Designing a minibinder against a bacterial DUF6922 domain-containing protein

Target sequence: MKTRTKNLNLPLFFKPLFWSHDFSSLDPQRHKKTIIVNSINYGEWKHWIWIVKFYGGKEVKKMIEEIPKTEFRAPALKLISLLLGIEKLKYASRSDYLKSQTNI

Starting binder, 82 residues: DPLYPEAYVLKLIAFIRAAMEEFFEIVKEGDPELVERANEVGEKLFKIGLKGKFNKKDVDEFKRLLAELKKLIEEIKAKIAQ

The predicted pose of the binder on its target:
Amino acid sequence: MKTRTKNLNLPLFFKPLFWSHDFSSLDPQRHKKTIIVNSINYGEWKHWIWIVKFYGGKEVKKMIEEIPKTEFRAPALKLISLLLGIEKLKYASRSDYLKSQTNI
Amino acid sequence: DPLYPEAYVLKLIAFIRAAMEEFFEIVKEGDPELVERANEVGEKLFKIGLKGKFNKKDVDEFKRLLAELKKLIEEIKAKIAQ
């Protein structure tokens, strides 16, 4: 059985998603939020497969639940939510509500 | 053109999730031509999924592509095992 080895560098096929960044400086551990958000919003099948494999489906789901809904493109958010079993309304209404109550 | 209930769509997508997880485990070791074919099918599934609405035509095509993806994954796994 082959032990899974994580590649700490983003594959080169990610470069077009980060047109406004220094791609060589992107670190999958340090820039997780940016990589997930841009992959969902602008990526294709291969980008979505990569982030789920690298971070794990549970971690990607958690990140999406904690990021404001408005940072995502609606069709992409809907599809990734269906793929990962995320309850979209719980994000948009409850998460934002709770955050506004705690920011006083 | 009537839309399918969300519960049915979630069940259908759950099958893709399992296939995606298997594909991730084999993509680096899989035969390059089979992996490329699987990625082509996956991109078609992705485009349908991004439409945001699932009518009968979408569901029928999605199911056809899912069956093809699962077949390609089994072919890749079989070739690795030899």
């Amino acid at each position: 059985m082959k032990t899974r080895t994580k590649n700490l560098n983003l594959p080169l096929f990610f470069k077009p998603l980060f047109w406004s960044h220094d791609f060589s400086s992107l670190d999958p551990q340090r820039h997780k939020k940016t990589i997930i958000v841009n992959s969902i919003n602008y990526g294709e099948w291969k980008h979505w497969i990569w982030i789920v494999k690298f971070y794990g489906g549970k971690e990607v789901k958690k990140m999406i639940e904690e990021i404001p809904k408005t940072e995502f493109r609606a069709p992409a958010l809907k599809l990734i939510s269906l793929l990962l079993g995320i309850e979209k309304l719980k994000y948009a209404s409850r998460s934002d509500y709770l955050k506004s109550q705690t920011n006083i | 053109d009537p839309l399918y209930p969300e519960a049915y769509v979630l069940k259908l997508i759950a099958f893709i999730r399992a296939a995606m997880e298997e594909f991730f485990e084999i993509v680096k070791e899989g035969d390059p031509e089979l992996v490329e074919r699987a990625n082509e099918v996956g991109e078609k599934l992705f485009k349908i999924g991004l439409k945001g609405k699932f009518n009968k035509k979408d569901v029928d095509e999605f199911k056809r592509l899912l069956a093809e993806l699962k077949k390609l994954i089994e072919e890749i796994k079989a070739k690795i095992a030899q």

The site on this DUF6922 domain-containing protein is mostly helical. The target's Trp45, Trp48, Ile49, Val52, Leu79, Leu82 and Leu83 offer a hydrophobic surface, accompanied by the charged Glu44, Lys46, Lys53 and Lys78. The binder meets it with two helices. Nothing here is measured: the structures and the outcomes both come from computer prediction. Each design is compared with the baseline, the best design up to that point.

1. What does G49Q do in the binder's second helix, where Gly49 only grazes target Leu79? The design ranks lower than the start. It cannot be placed reliably on the target, so there are no new contacts to read, but a long polar side chain may fit poorly beside that leucine.

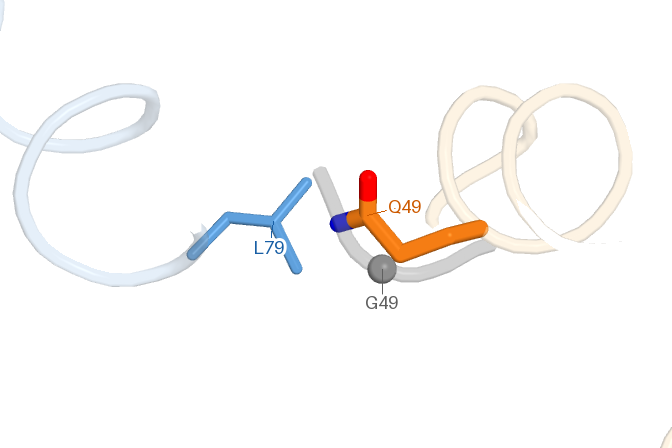
G49Q beside target Leu79, with the old residue in gray, the new in orange and the target's in blue. Throughout, dashed lines are the polar contacts of just the one model drawn; the description keeps to bonds found in a majority of the models.

2. How does F46E fare, given that Phe46 in the second helix lies against target Glu44, Trp45, Trp48 and Leu79? It ranks lower, with an uncertain binding position. A carboxylate is probably costly to bury among these hydrophobic groups, and the target's Glu44 may repel it.

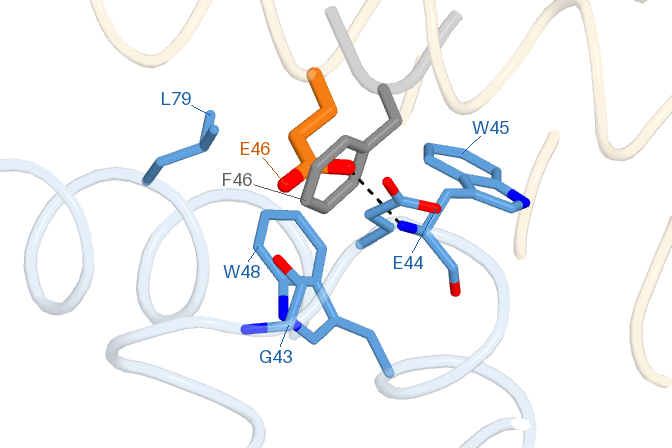
F46E among target Gly43, Glu44, Trp45, Trp48 and Leu79.

3. What about F24P/F46Y, which alters that same ring along with Phe24, a first-helix residue touching target Ile49, Val52 and Lys53? The pair ranks lower and yields no dependable arrangement. Proline could disrupt the helix, or the tyrosine hydroxyl could be hard to accommodate; this design cannot separate the two.

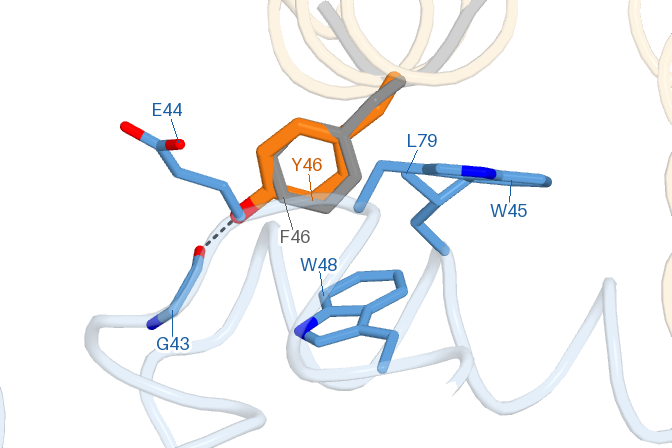
F46Y with target Gly43, Glu44, Trp45, Trp48 and Leu79.

4. What follows from I16L, which shifts a branch on a first-helix side chain resting on target Leu83? This design ranks higher and becomes the baseline. Leu16 keeps that contact and reaches target Trp45, against which binder Phe23 and Asn39 now also pack. Binder Glu43 settles against target Glu44, while binder Leu50 leaves target Trp48. Leucine's shape may let both helices fit more closely around Trp45.

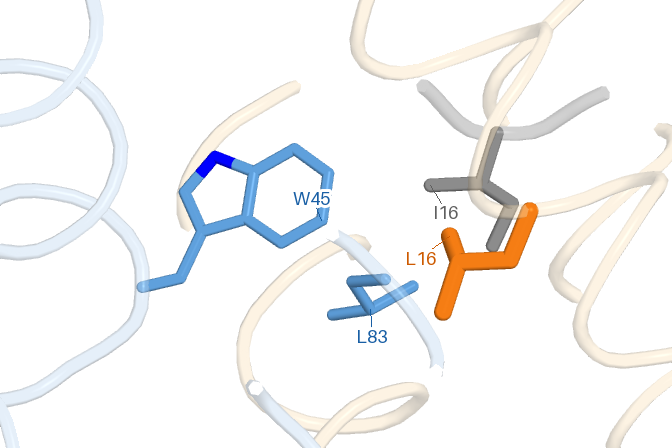
I16L next to target Trp45 and Leu83.

5. Leu50, at the end of the binder's second helix, covers target Pro75, Ala76 and Leu79, so what comes of L50P? It ranks far lower, and the complex is too uncertain to interpret. Lost hydrophobic contact and a distorted backbone are both plausible causes.

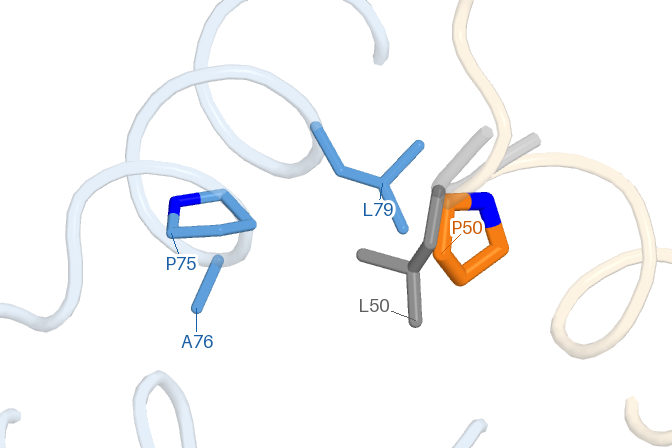
L50P facing target Pro75, Ala76 and Leu79.

6. And L50A, which offers those same target residues a small, helix-friendly side chain? It too ranks far lower, again without a trustworthy placement. Since alanine suits helices, the simplest reading of both results is that this patch needs leucine's nonpolar bulk.

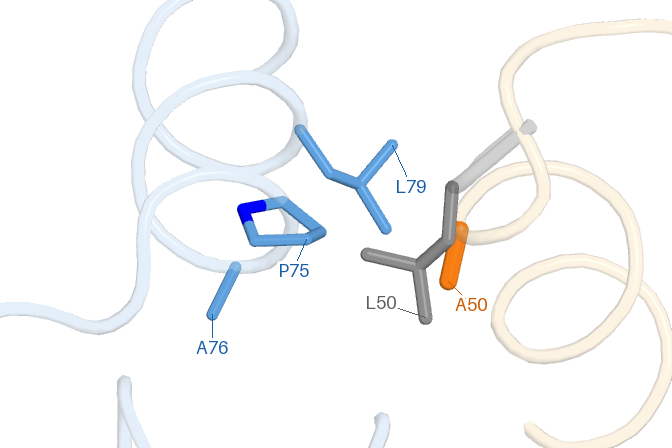
L50A facing target Pro75, Ala76 and Leu79.

7. Binder Phe24 now touches target Ile49 and Val52, while binder Glu43 lies against the like-charged target Glu44 and hydrogen-bonds to the backbone of Trp45. Where does F24I/E43N land? It ranks far higher, and both substitutions enter the baseline. Ile24 keeps the hydrophobic contacts and adds packing and a backbone hydrogen bond with target Lys53. Asn43 stays against Glu44 but loses the bond to Trp45, and binder Phe46 trades target Leu83 for Gly43. Relief of charge repulsion and a better fit at position 24 could each contribute, though neither is isolated.

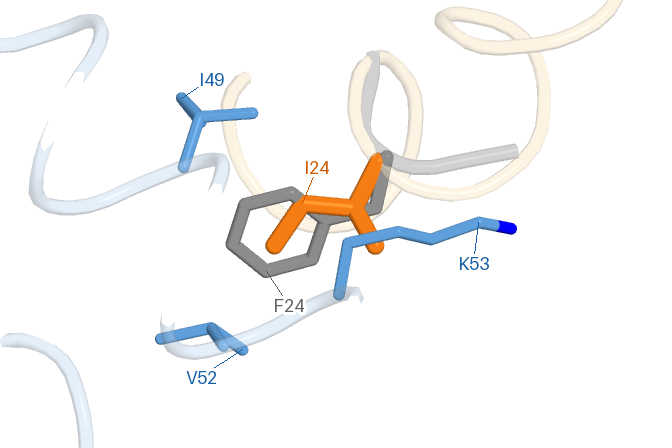
F24I with target Ile49, Val52 and Lys53.

8. Does length matter in N39Q, where the second helix's Asn39 both touches and hydrogen-bonds to target Trp45? The design ranks about the same, and the baseline stands. Gln39 lies against target Trp45 and Lys46 without the hydrogen bond, so the added contact may simply offset the lost one.

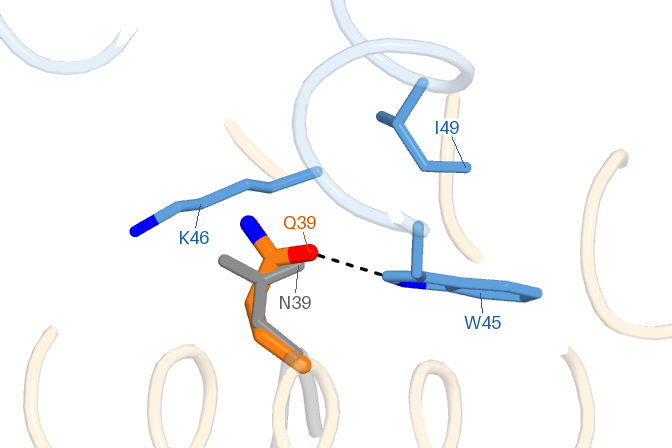
N39Q near target Trp45, Lys46 and Ile49.

9. What happens with F46Q, which puts an amide where the binder's ring meets target Gly43, Glu44, Trp45, Trp48 and Leu79? The result ranks higher and is the new baseline. Gln46 hydrogen-bonds to the backbone of target Gly43 and Trp45 while still touching Glu44 and Trp48. Elsewhere, binder Lys28 gains target Lys53 and binder Leu50 gains Pro75, though binder Arg17 and Asn39 lose their hydrogen bonds to the target. Glutamine can both donate and accept hydrogen bonds and carries no charge, which may explain the contrast with glutamate, although that was tried on an earlier baseline.

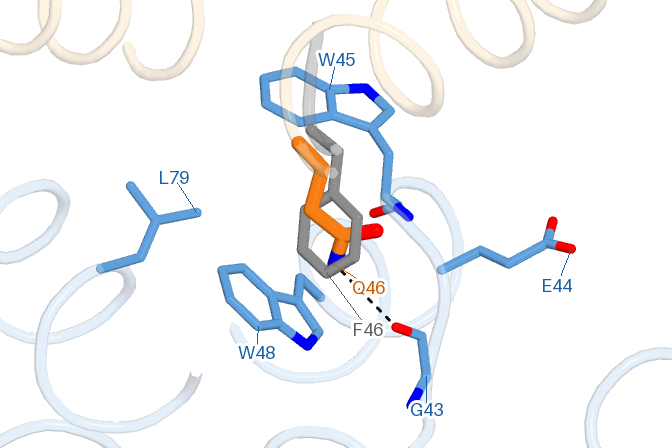
F46Q among target Gly43, Glu44, Trp45, Trp48 and Leu79.

10. In the first helix, Met20 touches target Trp45, Ile49 and Leu83, and Phe23 shares the first two. What if M20Y/F23V redistributes their bulk? The rank hardly moves, and neither substitution is kept. Tyr20 adds target Trp48 and Val52, with a hydrogen bond to the Trp48 backbone, but Val23 retains only Ile49 and binder Leu50 loses target Pro75. Gains and losses may cancel.

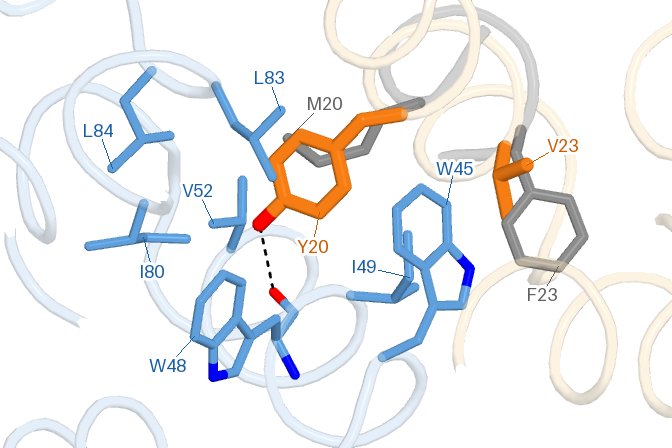
M20Y/F23V with target Trp45, Trp48, Ile49, Val52, Ile80, Leu83 and Leu84.

11. How does L10I/N43Y compare, when the first helix's Leu10 rests on target Leu82 and binder Asn43 on target Glu44? It ranks about level with the baseline, which stays. Both new residues keep those partners. Binder Glu6 forms a salt bridge with target Lys78, binder Ile13 reaches Leu83 and binder Asn39 hydrogen-bonds to Trp45, while binder Lys28 leaves Lys53. The contacts do not explain why these additions bring no gain.

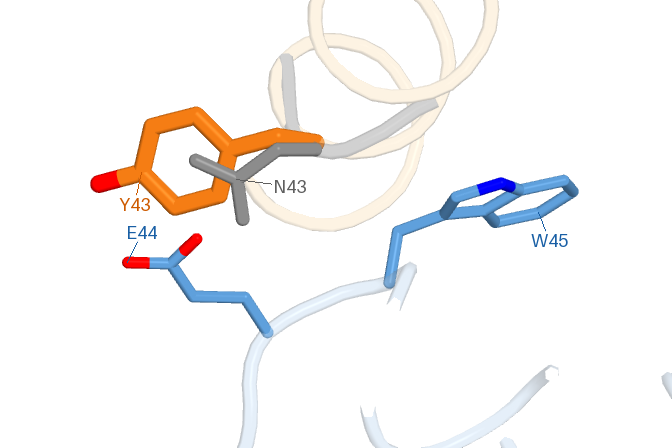
N43Y beside target Glu44 and Trp45.

12. What does N43H do alone, replacing the binder's amide next to target Glu44 with an imidazole? The rank is essentially unchanged, so Asn43 remains. His43 touches the same glutamate, and binder Lys28 loses target Lys53. Either side chain seems able to supply this modest contact.

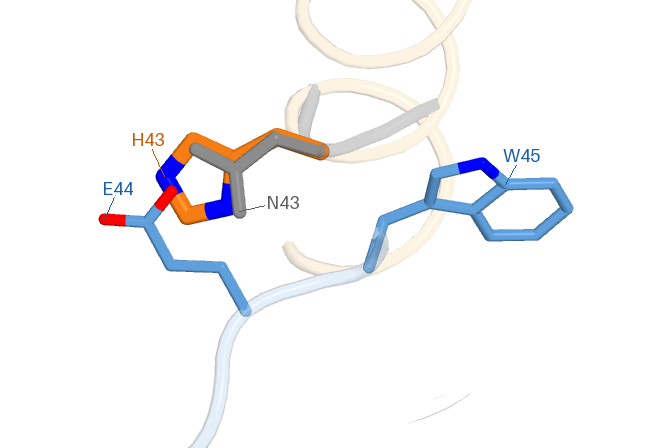
N43H beside target Glu44 and Trp45.

13. With binder Phe23 lying on target Trp45 and Ile49, what is the effect of adding a hydroxyl through F23Y? The design ranks alongside the baseline and is not carried forward. Tyr23 holds both contacts, though binder Leu50 loses target Pro75. The ring common to both residues probably does the packing.

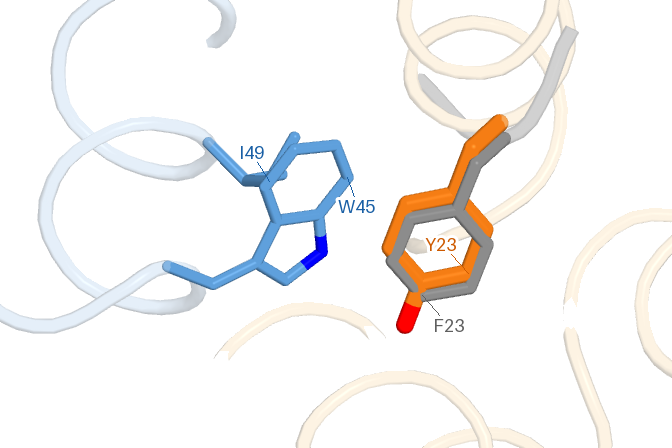
F23Y against target Trp45 and Ile49.

14. What about N43K, which sets a positive charge where binder Asn43 meets target Glu44? There is no clear change in rank, and the baseline holds. Lys43 does form a salt bridge with Glu44, and binder Asn39 regains its hydrogen bond to target Trp45. The attraction may do little more than repay the cost of shedding water and restraining a flexible side chain.

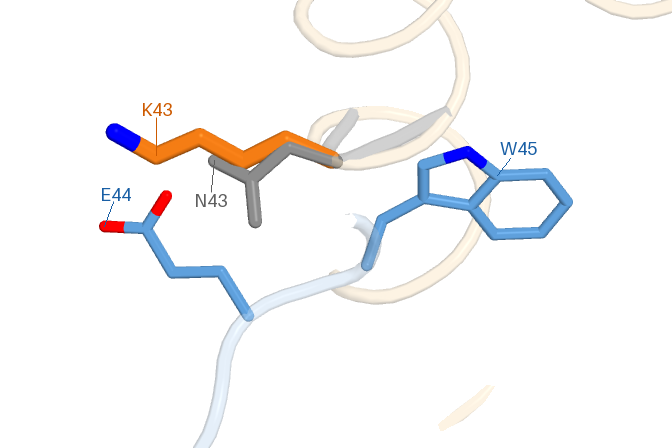
N43K near target Glu44 and Trp45, with the old binder laid onto the new pose.

15. Binder Gly49 still only brushes target Leu79, so how does G49A fare? It ranks about even, and glycine is retained. Ala49 makes fuller contact with that leucine. There seems to be room for a methyl group, whereas the larger, polar glutamine may have been too much for the starting design.

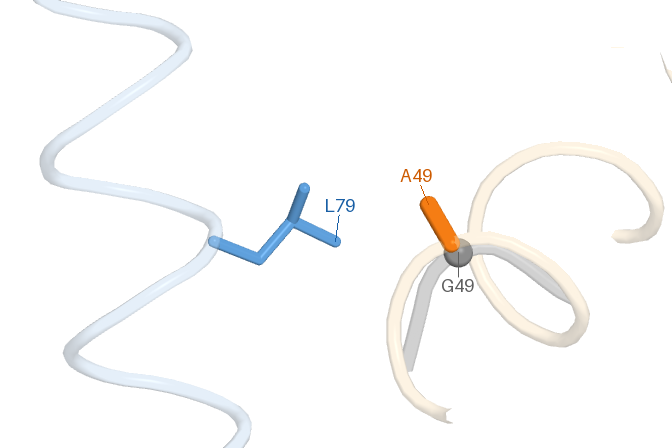
G49A beside target Leu79.

16. What does N39Y bring, where binder Asn39 now touches target Trp45 and Lys46? The rank stays much the same, leaving the baseline in place. Tyr39 keeps Lys46 and swaps Trp45 for target Ile49. Binder Glu36 gains a salt bridge with Lys46, while binder Val27 and Lys28 lose target Ile49 and Lys53, respectively. This looks like an exchange of comparable contacts.

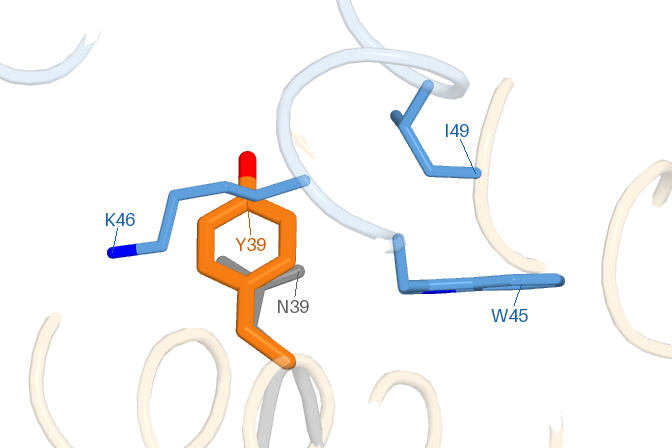
N39Y near target Trp45, Lys46 and Ile49, with the old binder superposed on the new pose.

17. In the first helix, Arg17 touches target Leu83, and Ile24 meets target Ile49, Val52 and Lys53, with a backbone hydrogen bond to that lysine. Where does R17K/I24V fall? It ranks about equal to the baseline and does not replace it. All these contacts persist, probably because each substitution preserves its side chain's character.

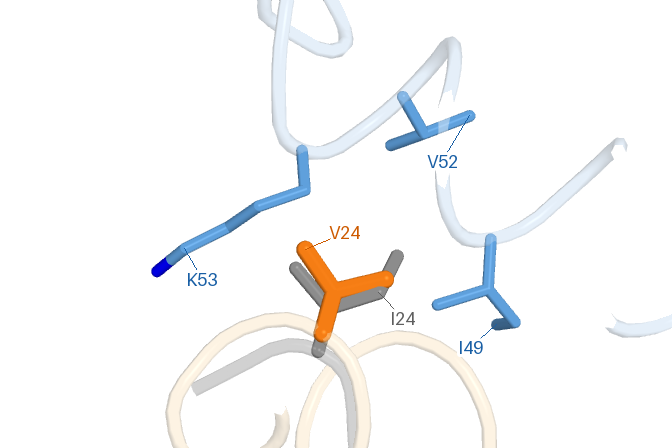
I24V with target Ile49, Val52 and Lys53.

18. What if N43G removes the binder side chain that lies against target Glu44? The design ranks about the same and is not adopted. The new glycine only skims target Trp45, but that tryptophan gains a hydrogen bond with binder Asn39 and contact with binder Gln46. The side chain at position 43 appears dispensable, perhaps because its neighbors compensate.

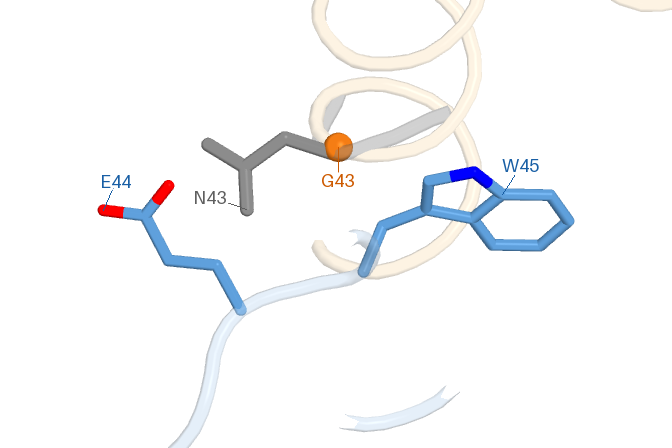
N43G beside target Glu44 and Trp45.

The best design overall is design 9, which carries I16L/F24I/E43N/F46Q and ranks far higher than the start, with a confidently predicted interface.

Its sequence: DPLYPEAYVLKLIAFLRAAMEEFIEIVKEGDPELVERANEVGNKLQKIGLKGKFNKKDVDEFKRLLAELKKLIEEIKAKIAQ

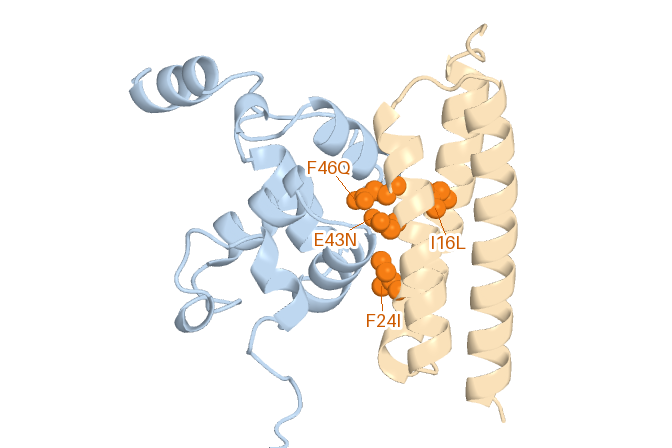
The whole final complex, with the target in pale blue, the binder in pale orange and the side chains that differ from the start as orange spheres.

What, then, does this target want from a binder? The predictions favor a hydrophobic face on the first helix. Binder Leu10 and Ile13 cover target Leu82, while binder Leu16, Met20 and Phe23 gather around target Trp45, with leucine preferred to isoleucine at 16. Binder Ile24 and Val27 extend this face to target Ile49 and Lys53. A branched aliphatic residue appears to suit position 24, though it is only ever changed alongside another position.

On the second helix, the predictions favor leucine's bulk at 50, against target Pro75, Ala76 and Leu79, and a small residue at 49. At 46 they favor a neutral glutamine that can hydrogen-bond to the target's backbone. Position 39 is permissive, as is 43 once its glutamate is gone.

They argue against acidic side chains near target Glu44, proline in the contacting helices, a long polar residue at 49 and a small one at 50. An extra salt bridge or hydrogen bond is not enough in itself to expect tighter binding.